Side-chain changes in a minibinder against the Pol polyprotein of transposon TNT 1-94

The target, from the retrovirus-related Pol polyprotein of transposon TNT 1-94 in fabids, possibly a single domain: MARETSAAAMRTKLEKLYMRKSLMNRLYLKQRLYSFKMQEGKSIKDQMDEFNKIIDDLANVYVKIDDEDQAVKLLSSLPKSYEHFVDAMLYGREQKLTLEEVQSALNSKELKKK

The starting minibinder, 83 residues long: SMKKEIKEEMMELVDDLEEDADELSKEEVLEVLEPFIIILDENEKKFLRKMKKLKKEIKKGSDDEVKEFIKKLKKIVKKLLKN

The site is mostly helical. The binder's first two helices cover the target's hydrophobic L23, M24, L27 and Y34, with salt bridges to its K16, R20, K21 and K30. All structures and binding outcomes here are computed, and none has been measured. Each mutant is built on and compared with the best design so far, the incumbent. Changes are always in the binder.

L to M at position 17 is predicted to impair binding. The leucine, in helix 1, lies against target R20, and the mutant has no reliable modelled placement. An unbranched, flexible methionine may support that spot less well.

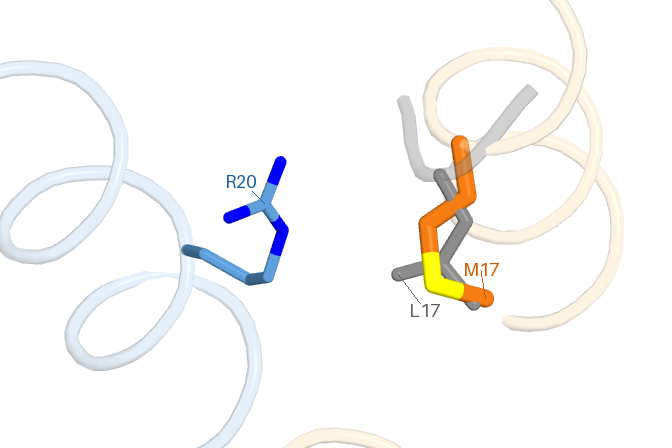
L to M at position 17 beside target R20, with the old side chain gray, the new one orange and target residues blue. The close-ups each come from a single predicted structure, whose polar contacts are dashed; the description keeps to bonds found in a majority of the models.

With L to V at position 13 and N to H at position 43, computed binding goes down. L13 in helix 1 rests on target L23 and M24, while N43 in helix 2 only grazes target Q31. The new arrangement is uncertain. Valine may be too short, but either change could be responsible.

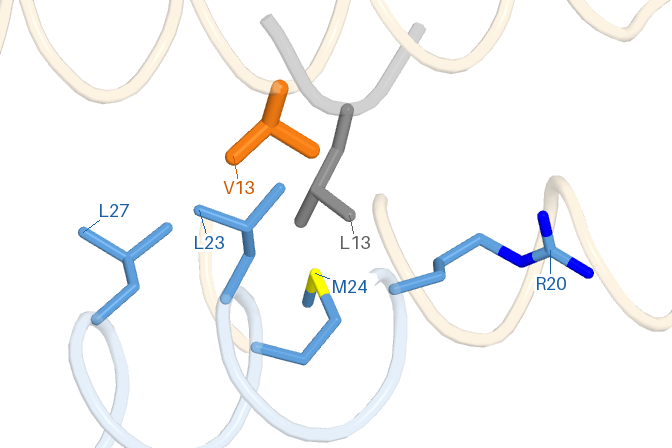
L to V at position 13, with target R20, L23, M24 and L27.

L to F at position 13, on its own, is predicted to impair binding. No dependable complex emerges. Phenylalanine is also hydrophobic, so the patch at target L23 and M24 probably cares about shape as well.

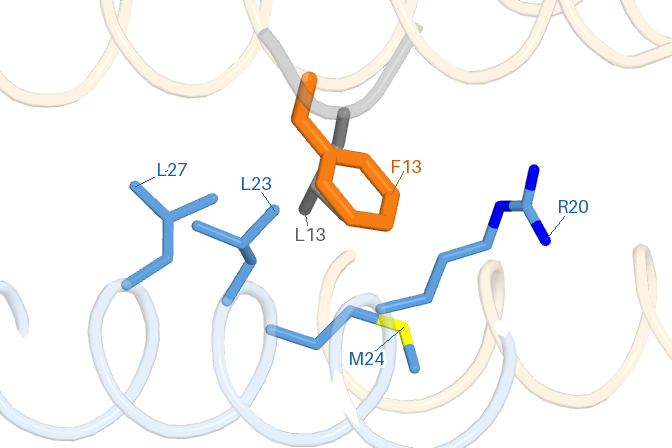
L to F at position 13, with target R20, L23, M24 and L27.

Combine E to P at position 5 with I to E at position 38, and computed binding goes down sharply. In the incumbent, E5 pairs with target K30 and I38 leans on target Y28, but the mutant cannot be placed with confidence. Proline may disturb helix 1, and glutamate puts a charge at a hydrophobic contact on helix 2. Their effects cannot be separated.

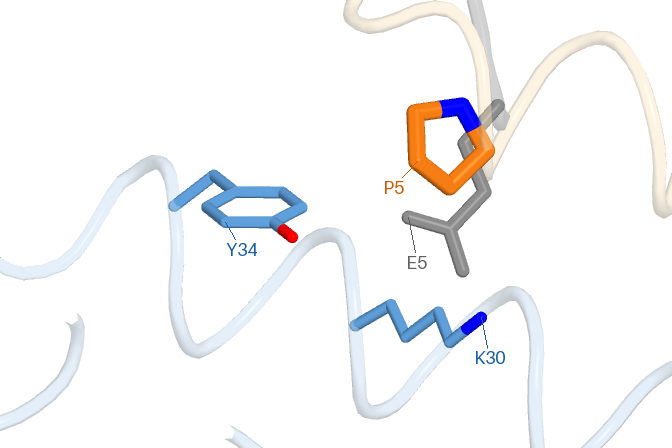
E to P at position 5, with target K30 and Y34.

E to R at position 9 is predicted to impair binding severely. The glutamate, in helix 1, touches target L27 and forms a salt bridge with target K30. The mutant's position is unresolved, but a positive charge facing that lysine plausibly turns attraction into repulsion.

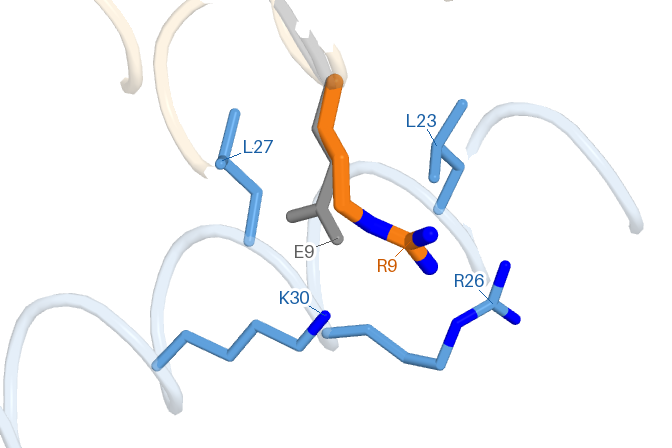
E to R at position 9, overlaid on the earlier design's pose, with target L23, R26, L27 and K30.

For N to L at position 43, computed binding goes up. Where asparagine hardly reached target Q31, leucine packs against target Y34, and binder M2 now meets that ring too. Hydrophobic cover for the tyrosine is the likely benefit. This mutant becomes the incumbent.

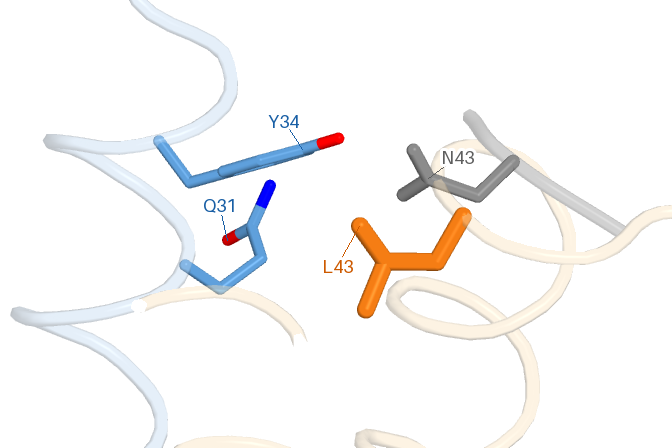
N to L at position 43, with target Q31 and Y34.

E to D at position 19 leaves computed binding about level. Neither acid makes a lasting target contact from this spot in helix 1, so shortening it presumably matters little. E19 stays.

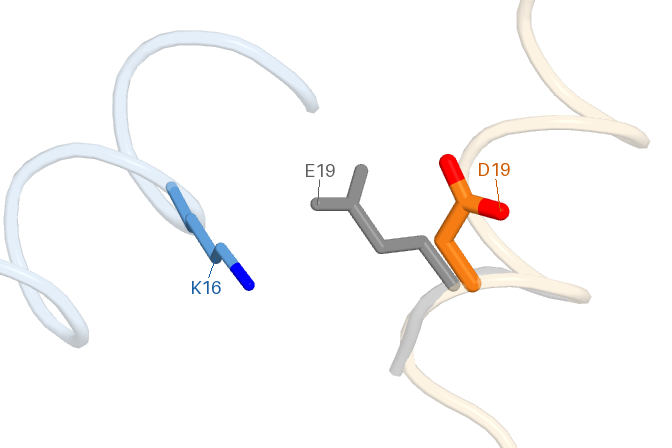
E to D at position 19, with target K16.

E to F at position 5 plus L to F at position 43 makes no clear difference to computed binding. F5 trades the salt bridge to target K30 for packing on K30, V63 and I65, and F43 still covers target Y34. Binder E9, D16 and D20 gain packing, while I6 leaves target L27. Gains and losses may cancel, and neither change is kept.

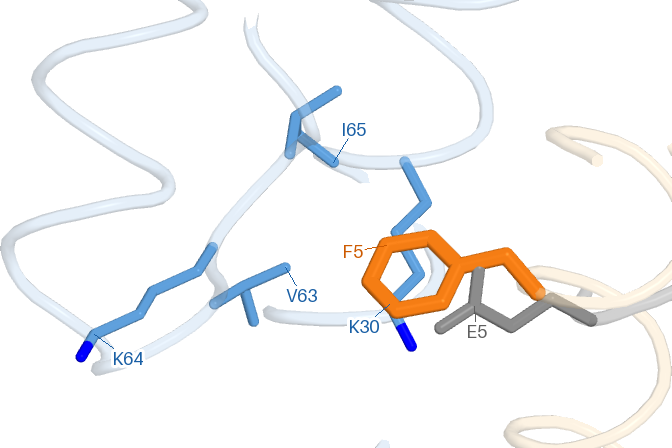
E to F at position 5, with target K30, V63, K64 and I65.

Computed binding goes down with E to Y at position 9. Tyrosine lies against target R26 and K30 but cannot keep the salt bridge to K30, and binder I6 slips off target L27. Taken with the arginine result, this suggests that position 9 needs its negative charge.

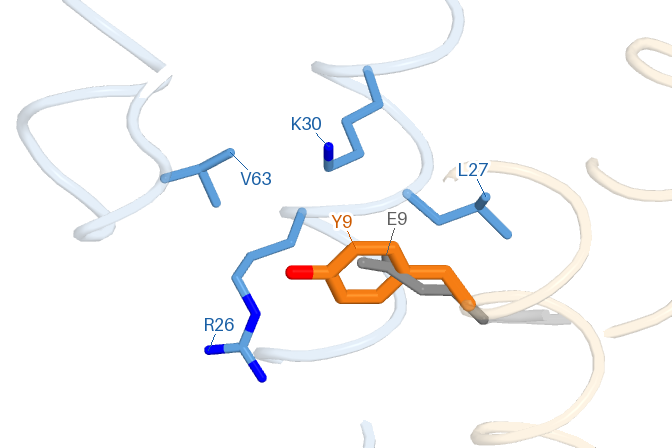
E to Y at position 9, with target R26, L27, K30 and V63.

L to I at position 17 has no real effect on computed binding. Isoleucine rests on target R20 as leucine does, and binder I38 picks up target Q31. Either branched side chain seems to serve where methionine does not. L17 stays.

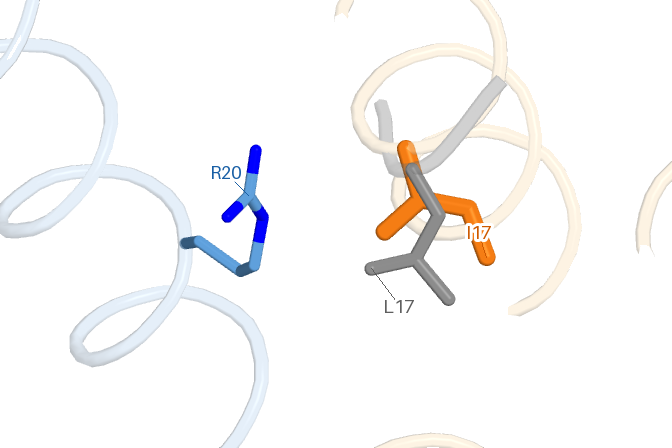
L to I at position 17, with target R20.

M to L at position 2, together with E to S at position 5, is predicted to improve binding. At the start of helix 1, leucine keeps methionine's contacts with target L33 and Y34 and adds K30. Serine replaces the salt bridge to that lysine with a hydrogen bond. Binder E9 shifts its packing from target K30 to L27, which I6 no longer touches. The helix may sit more snugly, though neither change can be credited alone. Both go into the incumbent.

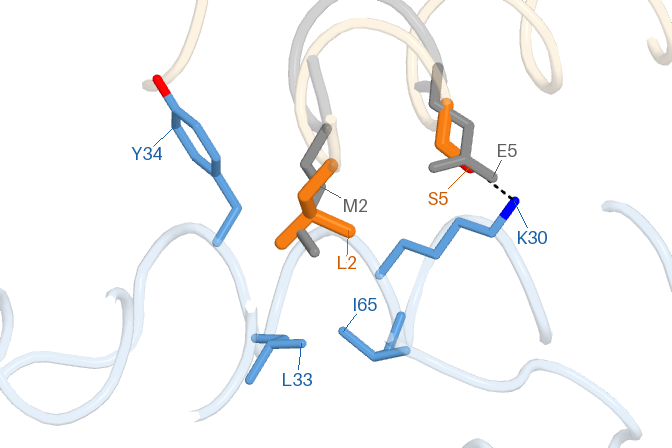
M to L at position 2 and E to S at position 5, with target K30, L33, Y34 and I65.

With D to E at position 20, computed binding holds roughly steady. Aspartate in helix 1 bridges to target K16 and R20, whereas glutamate keeps the R20 bridge and only packs on K16. Binder D16 and L17 lose packing on R20. The extra length brings no evident benefit, so D20 remains.

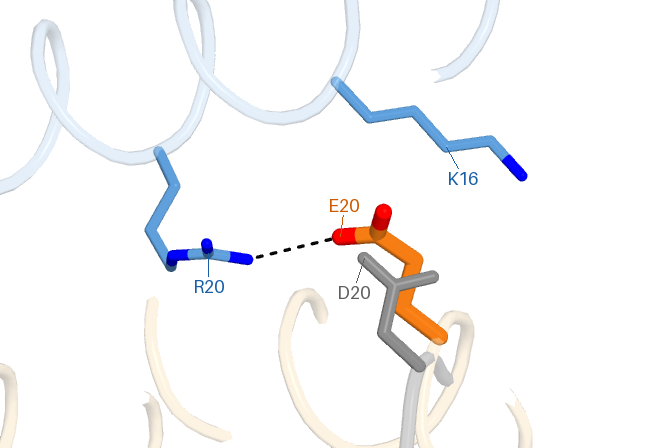
D to E at position 20, with target K16 and R20.

V to Q at position 32 is predicted to impair binding. From helix 2, valine just brushes target R20 and M24, and glutamine packs on both. However, binder E9 loses packing on target R26 and L27, and D16 on R20, although E9 gains K30 and L13 gains R20. The larger, polar side chain may nudge helix 1 into a poorer fit.

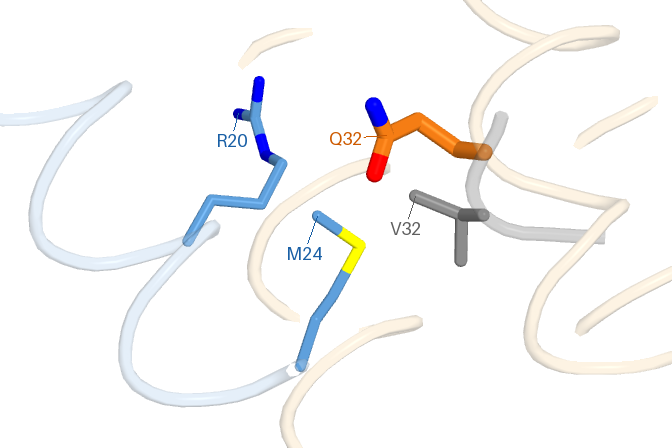
V to Q at position 32, with target R20 and M24.

When S to N at position 5 is paired with L to M at position 13, computed binding goes down. Asparagine keeps the hydrogen bond to target K30, and methionine adds target R20 to L23 and M24. Elsewhere binder D20 gains packing, but E9, D16 and F36 lose some, F36 coming off target L27. This fits a preference for leucine at 13, though asparagine could contribute.

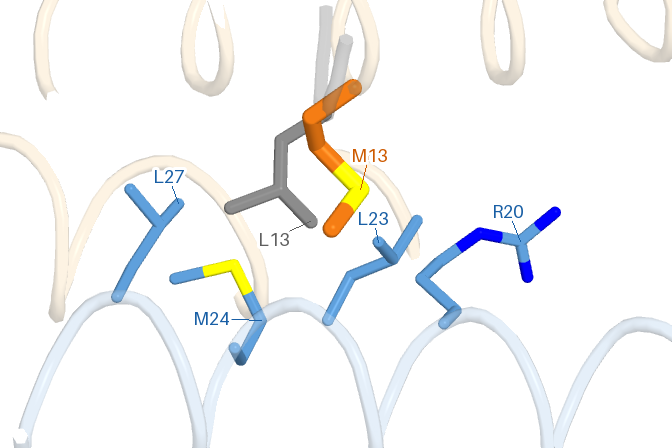
L to M at position 13, with target R20, L23, M24 and L27.

L to K at position 2 with I to L at position 6 is predicted to impair binding greatly. Both original residues pack on target K30 and Y34, with L2 also on L33, and the mutant gives no trustworthy placement. Lysine brings a positive charge to a hydrophobic patch beside K30, a plausible cause, but the altered branching at 6 may also hurt.

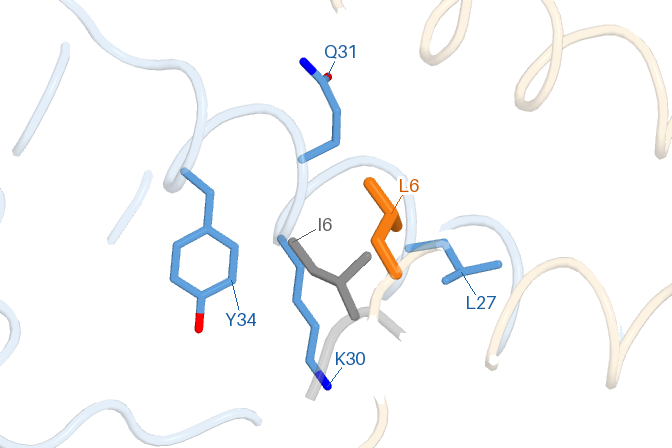
I to L at position 6, with target L27, K30, Q31 and Y34.

Computed binding goes up for E to D at position 9. By now the glutamate bridges to both target R26 and K30. Aspartate keeps those bridges and the contact with target L27, while its packing moves from R26 to K30. The contacts differ too little to explain the gain, though a shorter acid may hold its charge more steadily. D9 joins the incumbent.

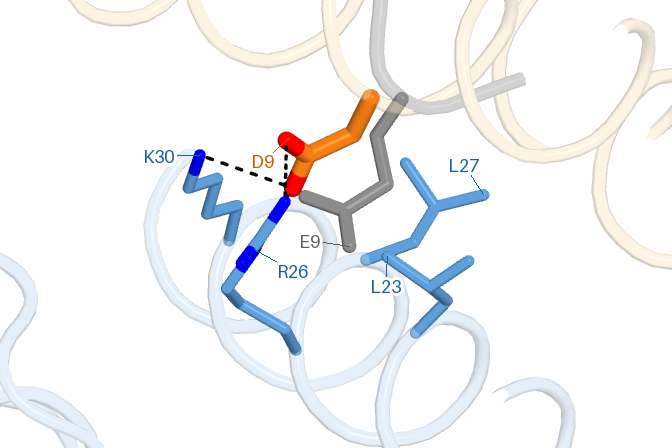
E to D at position 9, with target L23, R26, L27 and K30.

K to R at position 3 leaves computed binding essentially unchanged. Packing on target Y34 gives way to a hydrogen bond with it, and binder D16 loses packing on target R20. It looks like an even trade, and K3 stays.

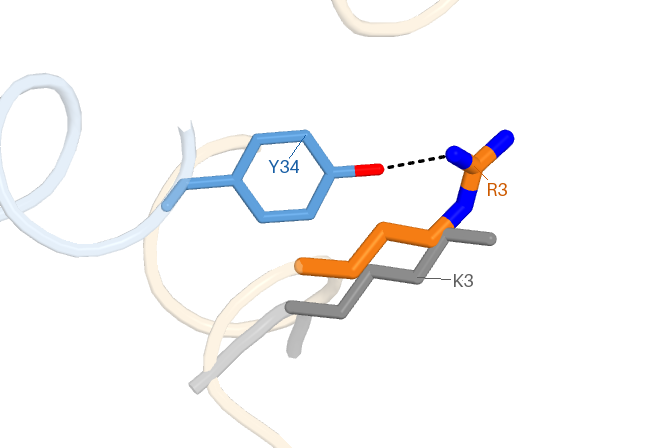
K to R at position 3, with target Y34.

After D to H at position 16 and D to N at position 20, computed binding is much the same. The aspartates' salt bridges disappear. Instead, H16 hydrogen bonds to the backbone of target K16 and packs on K16, M19 and R20, while N20 hydrogen bonds to K16. Binder L17 leaves R20, but binder E23 and E28 now bridge to target K16 and R20 respectively, perhaps making up the loss. The aspartates are retained.

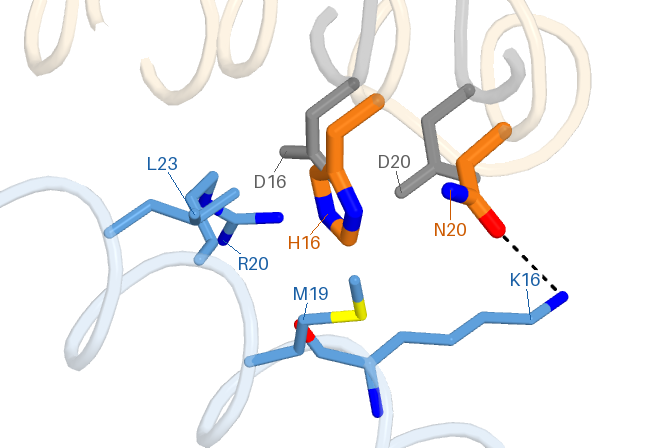
D to H at position 16 and D to N at position 20, with target K16, M19, R20 and L23.

The best design overall carries M to L at position 2, E to S at position 5, E to D at position 9 and N to L at position 43: SLKKSIKEDMMELVDDLEEDADELSKEEVLEVLEPFIIILDELEKKFLRKMKKLKKEIKKGSDDEVKEFIKKLKKIVKKLLKN

Its computed binding is far better than the starting design's, and its interface is modelled with confidence.

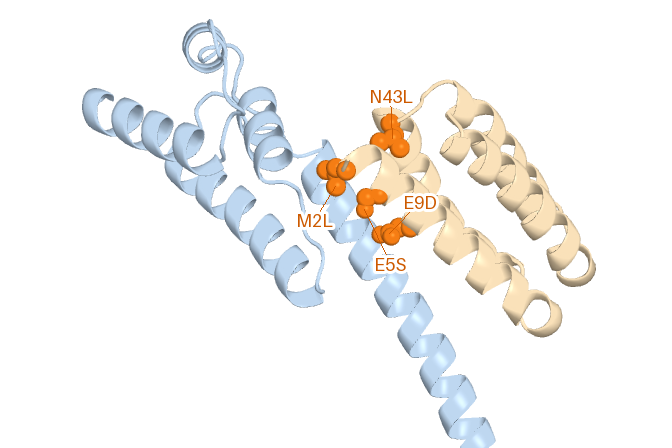
The final complex, with the target pale blue, the binder pale orange and side chains that differ from the start as orange spheres.

For this target, the predictions favor a well-fitted hydrophobic strip bordered by acids. Binder L2, I6 and L43 gather around target Y34. Binder I6, M10, F36 and I39 cover target L27, and L13 sits on target L23 and M24, where no replacement tried matches leucine.

The clearest charge preference is an acid at binder position 9, ideally aspartate, between target R26 and K30. Serine at 5 suits K30, at least alongside leucine at 2. Target K16 and R20 seem more flexible about their polar partners, and leucine or isoleucine at binder position 17 can lie against R20.

The predictions argue against arginine or tyrosine at 9, phenylalanine at 13, methionine at 17 and glutamine at 32. Lysine at 2 with leucine at 6, and proline at 5 with glutamate at 38, are pairs to avoid.